# Mutating a minibinder against a Traorella FMN-binding protein

The target is an FMN-binding protein from Traorella, or possibly one domain of it: MKKLSALLLALALVGCSSNTAETKSASIEYPLESGEKILVDVELDGEGLISKISIDETYKDKDGNETTKKEMKEDYGMSAIGKVEWYKQIESLEQNLVGTDGSFEVDDEGHATDEDILAGCTISLTDIEKAVEEAVAEAK

The starting design is a minibinder of 85 residues: NNLSPLEELKIKFLKLRDEMIEIDREKKSDSLTKDLFYDFLALQREYFKKMSEEEREEFLKFRNEVAKEFPKVSQKIHKEVFKNQ

The two are predicted to dock like this:
Amino acid sequence: MKKLSALLLALALVGCSSNTAETKSASIEYPLESGEKILVDVELDGEGLISKISIDETYKDKDGNETTKKEMKEDYGMSAIGKVEWYKQIESLEQNLVGTDGSFEVDDEGHATDEDILAGCTISLTDIEKAVEEAVAEAK
Amino acid sequence: NNLSPLEELKIKFLKLRDEMIEIDREKKSDSLTKDLFYDFLALQREYFKKMSEEEREEFLKFRNEVAKEFPKVSQKIHKEVFKNQ
């Protein structure tokens, strides 16, 4: 069992990089200081532009159950006070990233400087920007 | 409308305060409070474009006074917002 844990880590790393050159895709986990992770799944077209992307973040609810912010949907709670919910903001970001190389600028407050991104996504994107950059680099 | 941008922004911040207090009371994740606060900062920036420098300073004074009502949450947000400064 102890040696299995080390083997499982090696298999997980190989699994994360098992994408073939013909698919040009990657799945990465970007660790946060909180202990949660940003999850990015990306596919690139033949020109190296994003054809499909999924961005999520792990979340531990108040009872200790493991889930993600997208799985929580409105139960995450931003919409409770009339804000656009996190999963909808991320879907807006994902739509804006399709057809791009995945790079975008973030200001000192963590907001996108691109007005089309900012119109639909006003949460902090500092860590998300780095996670997307890493995923795109891995998929190449 | 009859409300100034300053008055509207104060009302929106008080609504955020009430939600951040409830999040802490329910022992929900600090991640939610952080996401809501960053969302508010974007709104504040848009409102500041419609406000004088004197009105902006008045709002920041108001925000600081209100923040004293929930110091534990306010300190976490301050640390996160300015950790790269």

The site on the target includes Tyr59 on a strand, Lys69, Tyr76 and Gln89 on helices, and loops around Met78, Glu109 and Thr122. The binder meets it mainly through helix 2, from Ser31 to Arg45. All structures and binding effects described here, however plausible, are computed predictions and have not been measured. Each variant is compared with the parent sequence, meaning the best design up to that point.

1. What does H78F do in helix 4 of the binder? The modelled interface improves, and this variant becomes the parent sequence. Neither histidine nor phenylalanine keeps in touch with the target, so direct contacts do not explain the gain. The more hydrophobic ring may act through the binder's own packing.

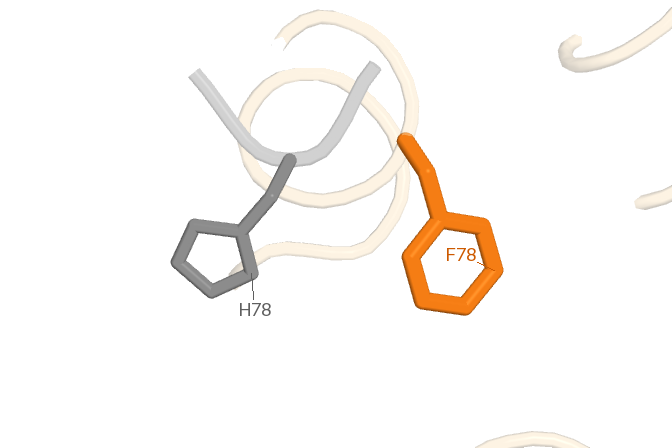
H78F, with the old binder superposed on the new pose, the old side chain gray and the new one orange; target residues, blue in these close-ups, are too distant to appear. The close-ups each come from a single predicted structure, whose polar contacts are dashed; the text counts only contacts that most of the models share.

2. How does V73T, also in helix 4, fare? The modelled interface is essentially unchanged, and the parent keeps Val73. Threonine swaps a methyl group for a hydroxyl, but neither residue engages the target. Elsewhere, binder Leu32 picks up a contact with target Gly77, to no evident benefit.

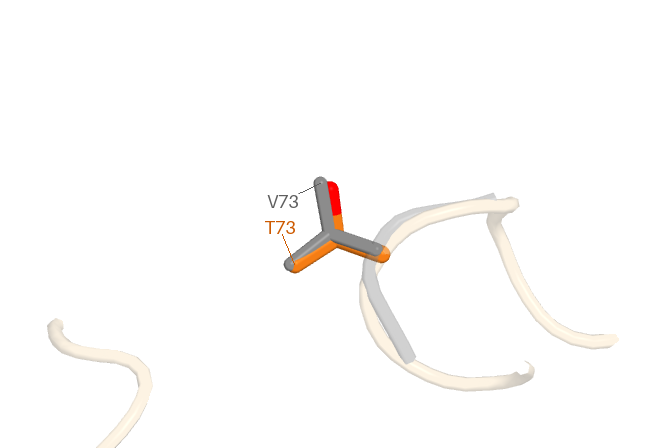
V73T, with no target residue near enough to draw.

3. What follows from K15W in helix 1? The modelled interface stays about level, so Lys15 remains. The lysine rests against target Ile81, whereas tryptophan finds no lasting partner on the target. That contact therefore appears dispensable.

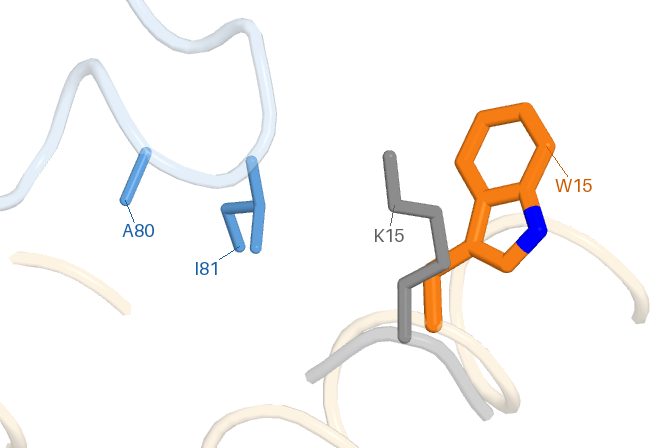
K15W beside target Ala80 and Ile81.

4. What happens with S31E, near the start of helix 2? The modelled interface deteriorates, and the mutation is dropped. Binder Ser31 hydrogen-bonds to target Glu57, Lys69 and Tyr76. Glutamate keeps only a backbone hydrogen bond with Tyr76 and brings its negative charge near Glu57. Lost bonds and repulsion probably both contribute.

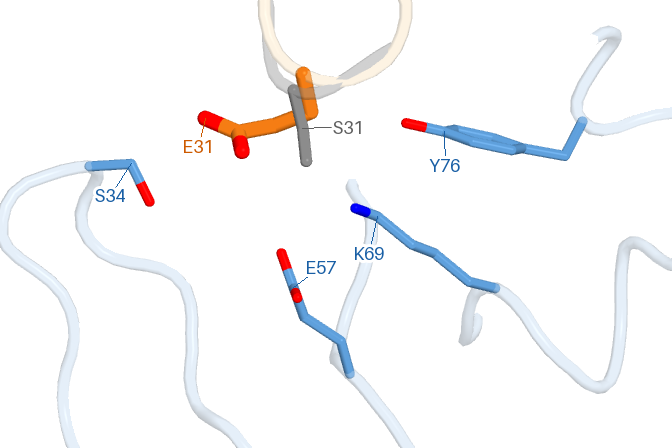
S31E among target Ser34, Glu57, Lys69 and Tyr76.

5. How does helix 2 respond to L36R? The modelled interface deteriorates sharply, so Leu36 stays. Both side chains touch target Met78, although binder Asp39 loses its contact with target Lys83. The contacts alone hardly explain so large a change. Plausibly, charged arginine is a poor partner for the nonpolar methionine and an awkward neighbour for Lys83.

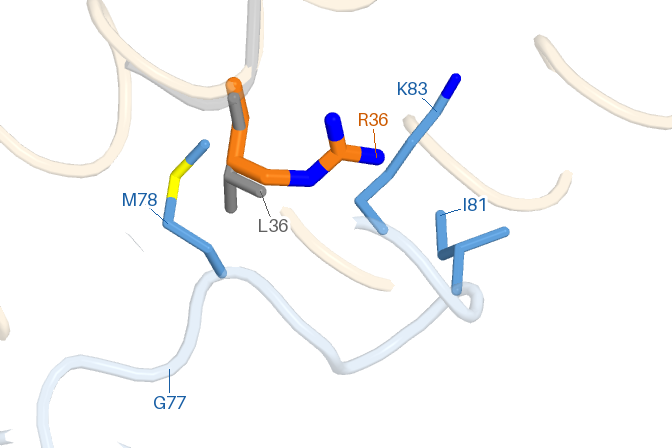
L36R with target Gly77, Met78, Ile81 and Lys83.

6. What comes of D39P, a turn further along? There is a large deterioration in the modelled interface, and the parent stands. Binder Asp39 lies against target Met78, Lys83 and Thr122, and hydrogen-bonds to Gln89, Thr122 and the backbone of Ile123. Proline maintains none of this, and the binder sits differently. With no polar side chain or backbone NH, it probably both removes an anchor and distorts the helix.

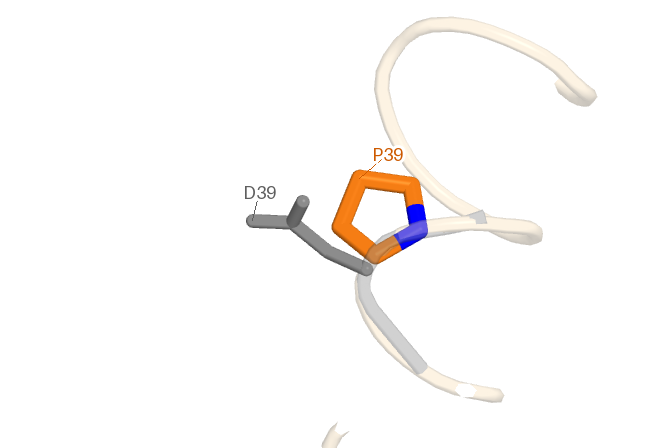
D39P, with the old binder superposed on the new pose and no target residue within drawing range.

7. And D39E, at the same position? The modelled interface again deteriorates greatly, and the variant is discarded. Glutamate still reaches target Met78 and bonds to Gln89 and Thr122, but gives up the Lys83 contact and the bond to the Ile123 backbone. The binder moves, and its Asp35 and Tyr38 both part from target Ile123. Since the charge is the same, the extra methylene is the likely cause, nudging the helix out of place.

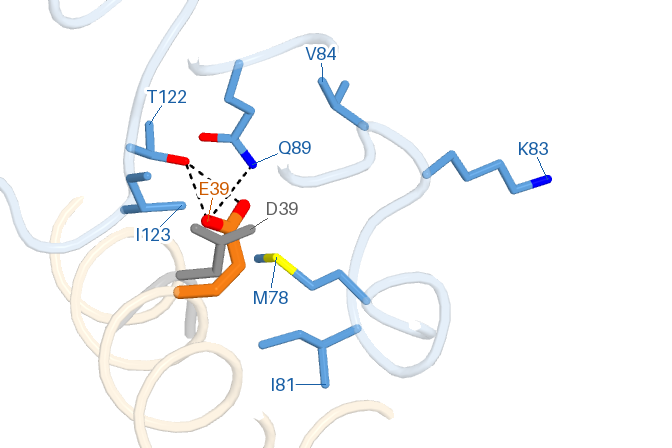
D39E amid target Met78, Lys83, Gln89, Thr122 and Ile123.

8. Does E19Q in helix 1 make a difference? The modelled interface holds about steady, and Glu19 is retained. Replacing the acid with a neutral amide trades a contact with target Ala80 for one with Ile81, while binder Asp39 loses its packing against target Thr122. The charge at position 19 seems to matter little.

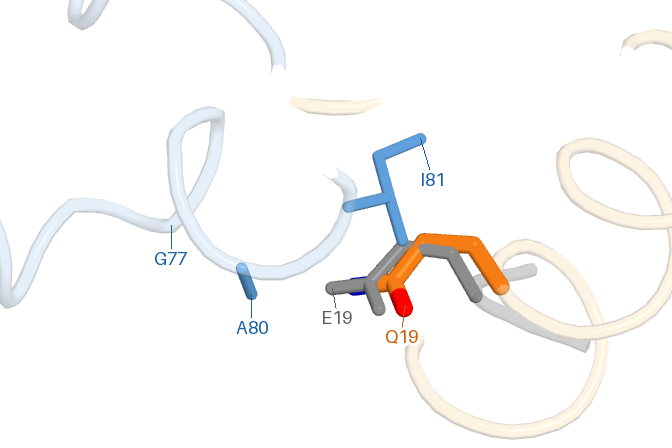
E19Q near target Gly77, Ala80 and Ile81.

9. What is the effect of K15P? The modelled interface deteriorates severely, so the lysine stays. Where the parent sets Lys15 against target Ile81, the variant cannot be placed reliably on the target. Tryptophan loses that same contact harmlessly, which suggests that proline does its damage by disrupting helix 1.

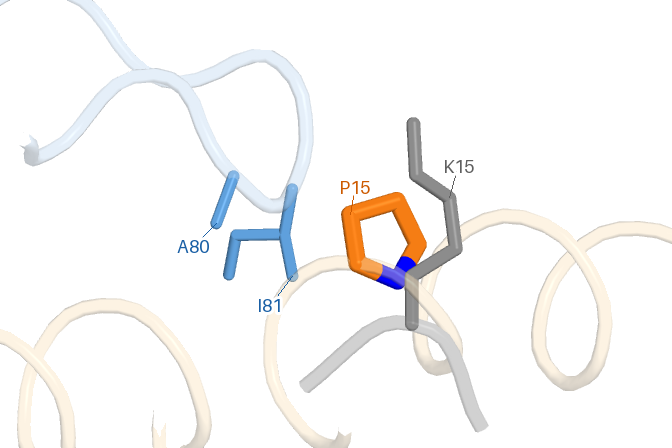
K15P, superposed on the parent's pose, beside target Ala80 and Ile81.

10. What does Y38L bring to helix 2? It makes the modelled interface deteriorate markedly and is not kept. Binder Tyr38 lies against target Glu109, Ile123 and Ser124 and shares a backbone hydrogen bond with His111. Leucine holds none of these, the binder changes position, and its Asp35 leaves target Ile123. The broad aromatic ring probably spans these loops in a way that a shorter, branched side chain cannot.

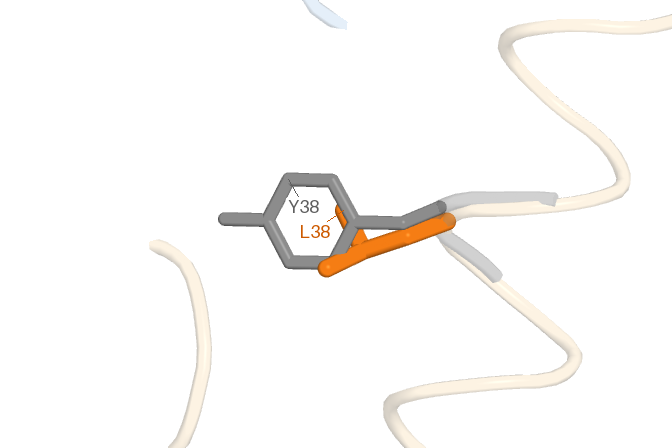
Y38L, with the old binder superposed on the new pose and no target residue close enough to show.

11. How does D39S turn out? The modelled interface improves, and Ser39 joins Phe78 in the parent sequence. Aspartate's scattered contacts give way to a focus on target Thr122, with close packing, a backbone-to-backbone hydrogen bond and further hydrogen bonding. Binder Leu32 also gains contact with target Gly77. A small polar residue may let the helix settle closer to the loop, which would also fit the results with longer glutamate and helix-breaking proline.

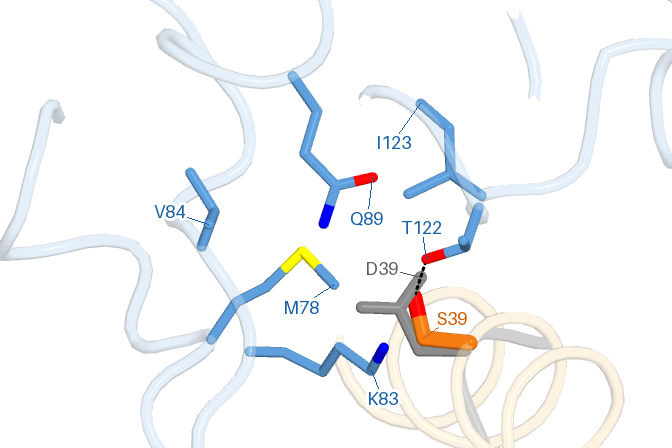
D39S with target Met78, Lys83, Gln89, Thr122 and Ile123.

12. What results from L32Q in helix 2? The modelled interface deteriorates, and Leu32 is kept. Leucine covers target Tyr76, Gly77 and Met78. Glutamine stays against Tyr76 and adds hydrogen bonds to its backbone and to target Tyr59, but leaves Gly77 and Met78. Binder Ser31 loses its backbone bond with Tyr76, while binder Leu16 and Asp35 reach target Ile81 and Trp86, respectively. The new contacts apparently fail to make up for leucine's nonpolar fit.

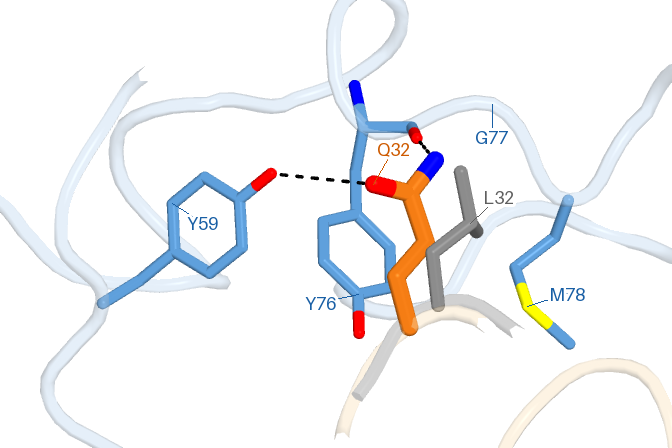
L32Q alongside target Tyr59, Tyr76, Gly77 and Met78.

13. What about S29D, in the loop before helix 2? Little changes in the modelled interface, so Ser29 remains. Both residues touch target Tyr59. Aspartate comes near the like charge of target Glu36, and binder Ser31 loses its hydrogen bond to target Lys69, yet both changes seem tolerable.

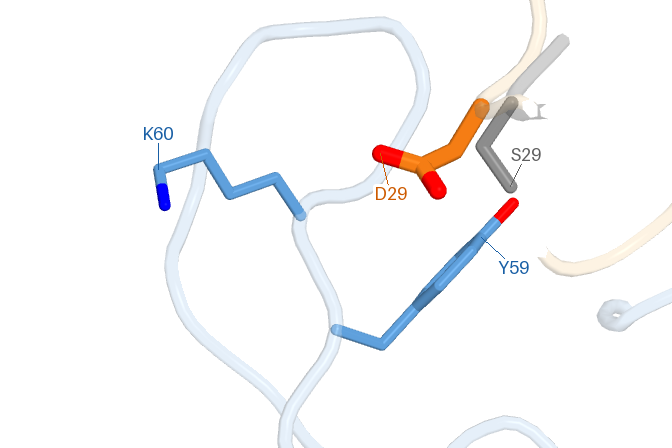
S29D next to target Tyr59 and Lys60.

14. Where does D35F in helix 2 lead? The modelled interface deteriorates steeply, and the mutation is set aside. Binder Asp35 forms a salt bridge with target Lys69, hydrogen-bonds to Tyr76 and nestles among Tyr76, Met78 and Ile123. With phenylalanine, no dependable arrangement of the complex emerges. The ring can supply neither polar interaction and may also be too bulky.

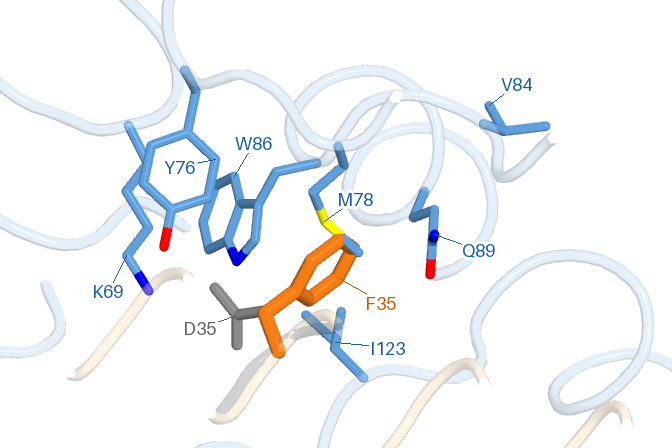
D35F, superposed on the parent's pose, among target Lys69, Tyr76, Met78, Trp86 and Ile123.

15. Does F40L in helix 2 alter anything? The modelled interface is much the same, and the parent keeps Phe40. Unlike phenylalanine, leucine makes a lasting contact with target Lys83. Binder Leu41 and Arg45 also engage target His111, and binder Ser29 gains a backbone hydrogen bond with target Tyr59. Added contacts need not mean stronger predicted binding.

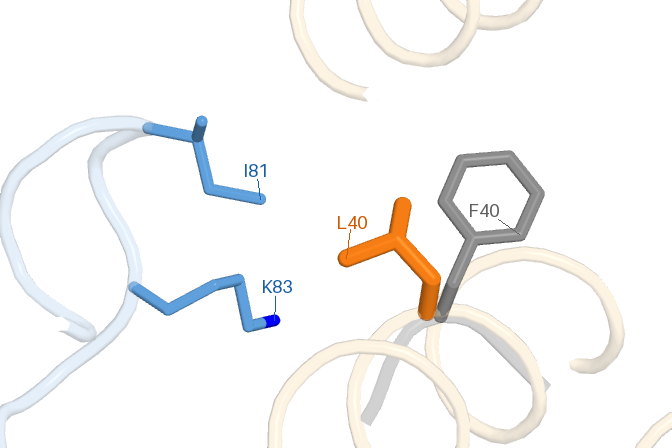
F40L near target Ile81 and Lys83.

16. How does K12F in helix 1 compare? It leaves the modelled interface roughly as it was and is not adopted. Neither side chain holds on to the target, so the new hydrophobic surface presumably goes unused.

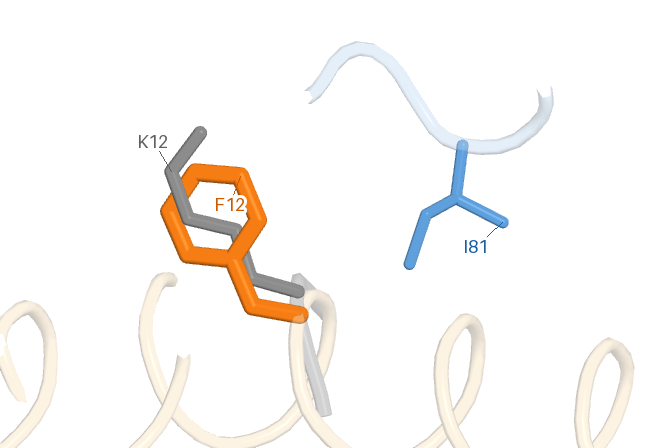
K12F with target Ile81.

17. What does D35T do? A large deterioration of the modelled interface follows, so Asp35 stays. The variant's placement on the target is too uncertain to interpret. Threonine is small and polar, so bulk alone cannot explain both results at this position. Like phenylalanine, it lacks the carboxylate that pairs with target Lys69 and Tyr76, which is the likely common cause.

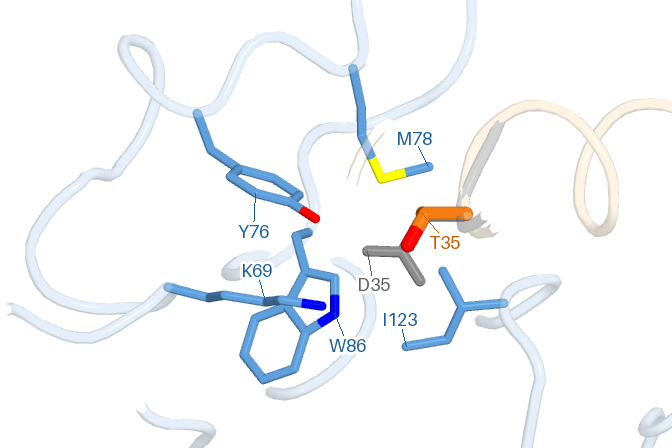
D35T, superposed on the parent's pose, with target Lys69, Tyr76, Met78, Trp86 and Ile123.

18. How does the binder's loop take S29L? The modelled interface deteriorates, and serine is retained. Leucine preserves the contact with target Tyr59 and adds one with Lys60, so the contacts do not account for the loss. Given that aspartate is tolerated, this loop may prefer a small polar residue.

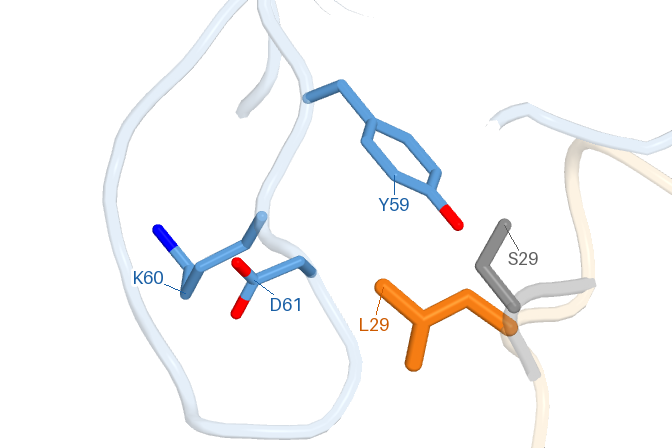
S29L beside target Tyr59, Lys60 and Asp61.

19. What is the consequence of L36H? The modelled interface deteriorates heavily, and the parent is unchanged. Binder Leu36 sits against target Met78, whereas the histidine variant yields no trustworthy placement. Together with the arginine result, this suggests that the surface around Met78 calls for a nonpolar partner.

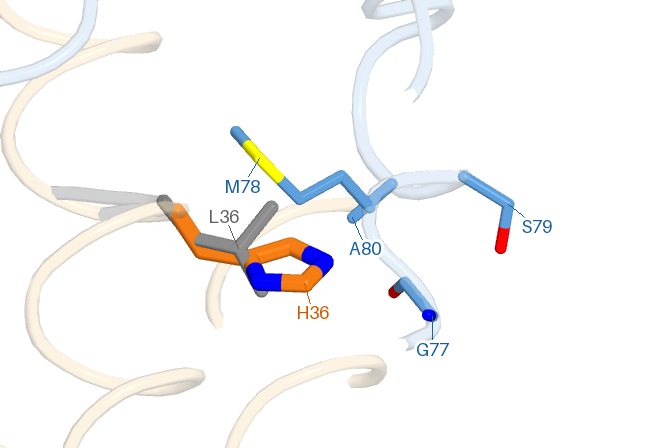
L36H, superposed on the parent's pose, near target Gly77, Met78, Ser79 and Ala80.

The best design overall carries H78F and D39S: NNLSPLEELKIKFLKLRDEMIEIDREKKSDSLTKDLFYSFLALQREYFKKMSEEEREEFLKFRNEVAKEFPKVSQKIFKEVFKNQ

Its modelled interface is greatly improved over that of the starting design and is predicted with confidence.

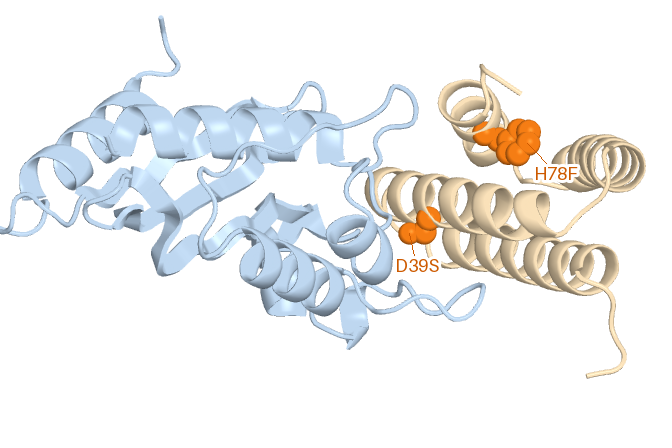
The final complex, with the target pale blue, the binder pale orange and the side chains that differ from the start as orange spheres.

What, then, does this target want from a binder? The predictions favor an interface carried by helix 2. At its start, they favor a small hydroxyl at position 31 and aspartate at 35, both facing target Lys69 and Tyr76. Nonpolar leucines at 32 and 36 cover target Met78, an aromatic tyrosine at 38 spans target Glu109, Ile123 and Ser124, and a compact serine at 39 meets target Thr122. Binder Ala42 against target His111 and Thr122, and binder Arg45 paired with target Asp107 and Glu109, complete this face, although no variant tests them. Away from the interface, phenylalanine is preferred to histidine at binder position 78.

The predictions argue against proline at helical positions 15 and 39, glutamate at 31 or 39, polar replacements for the two leucines, leucine at 29, and loss of the carboxylate at 35 or the ring at 38.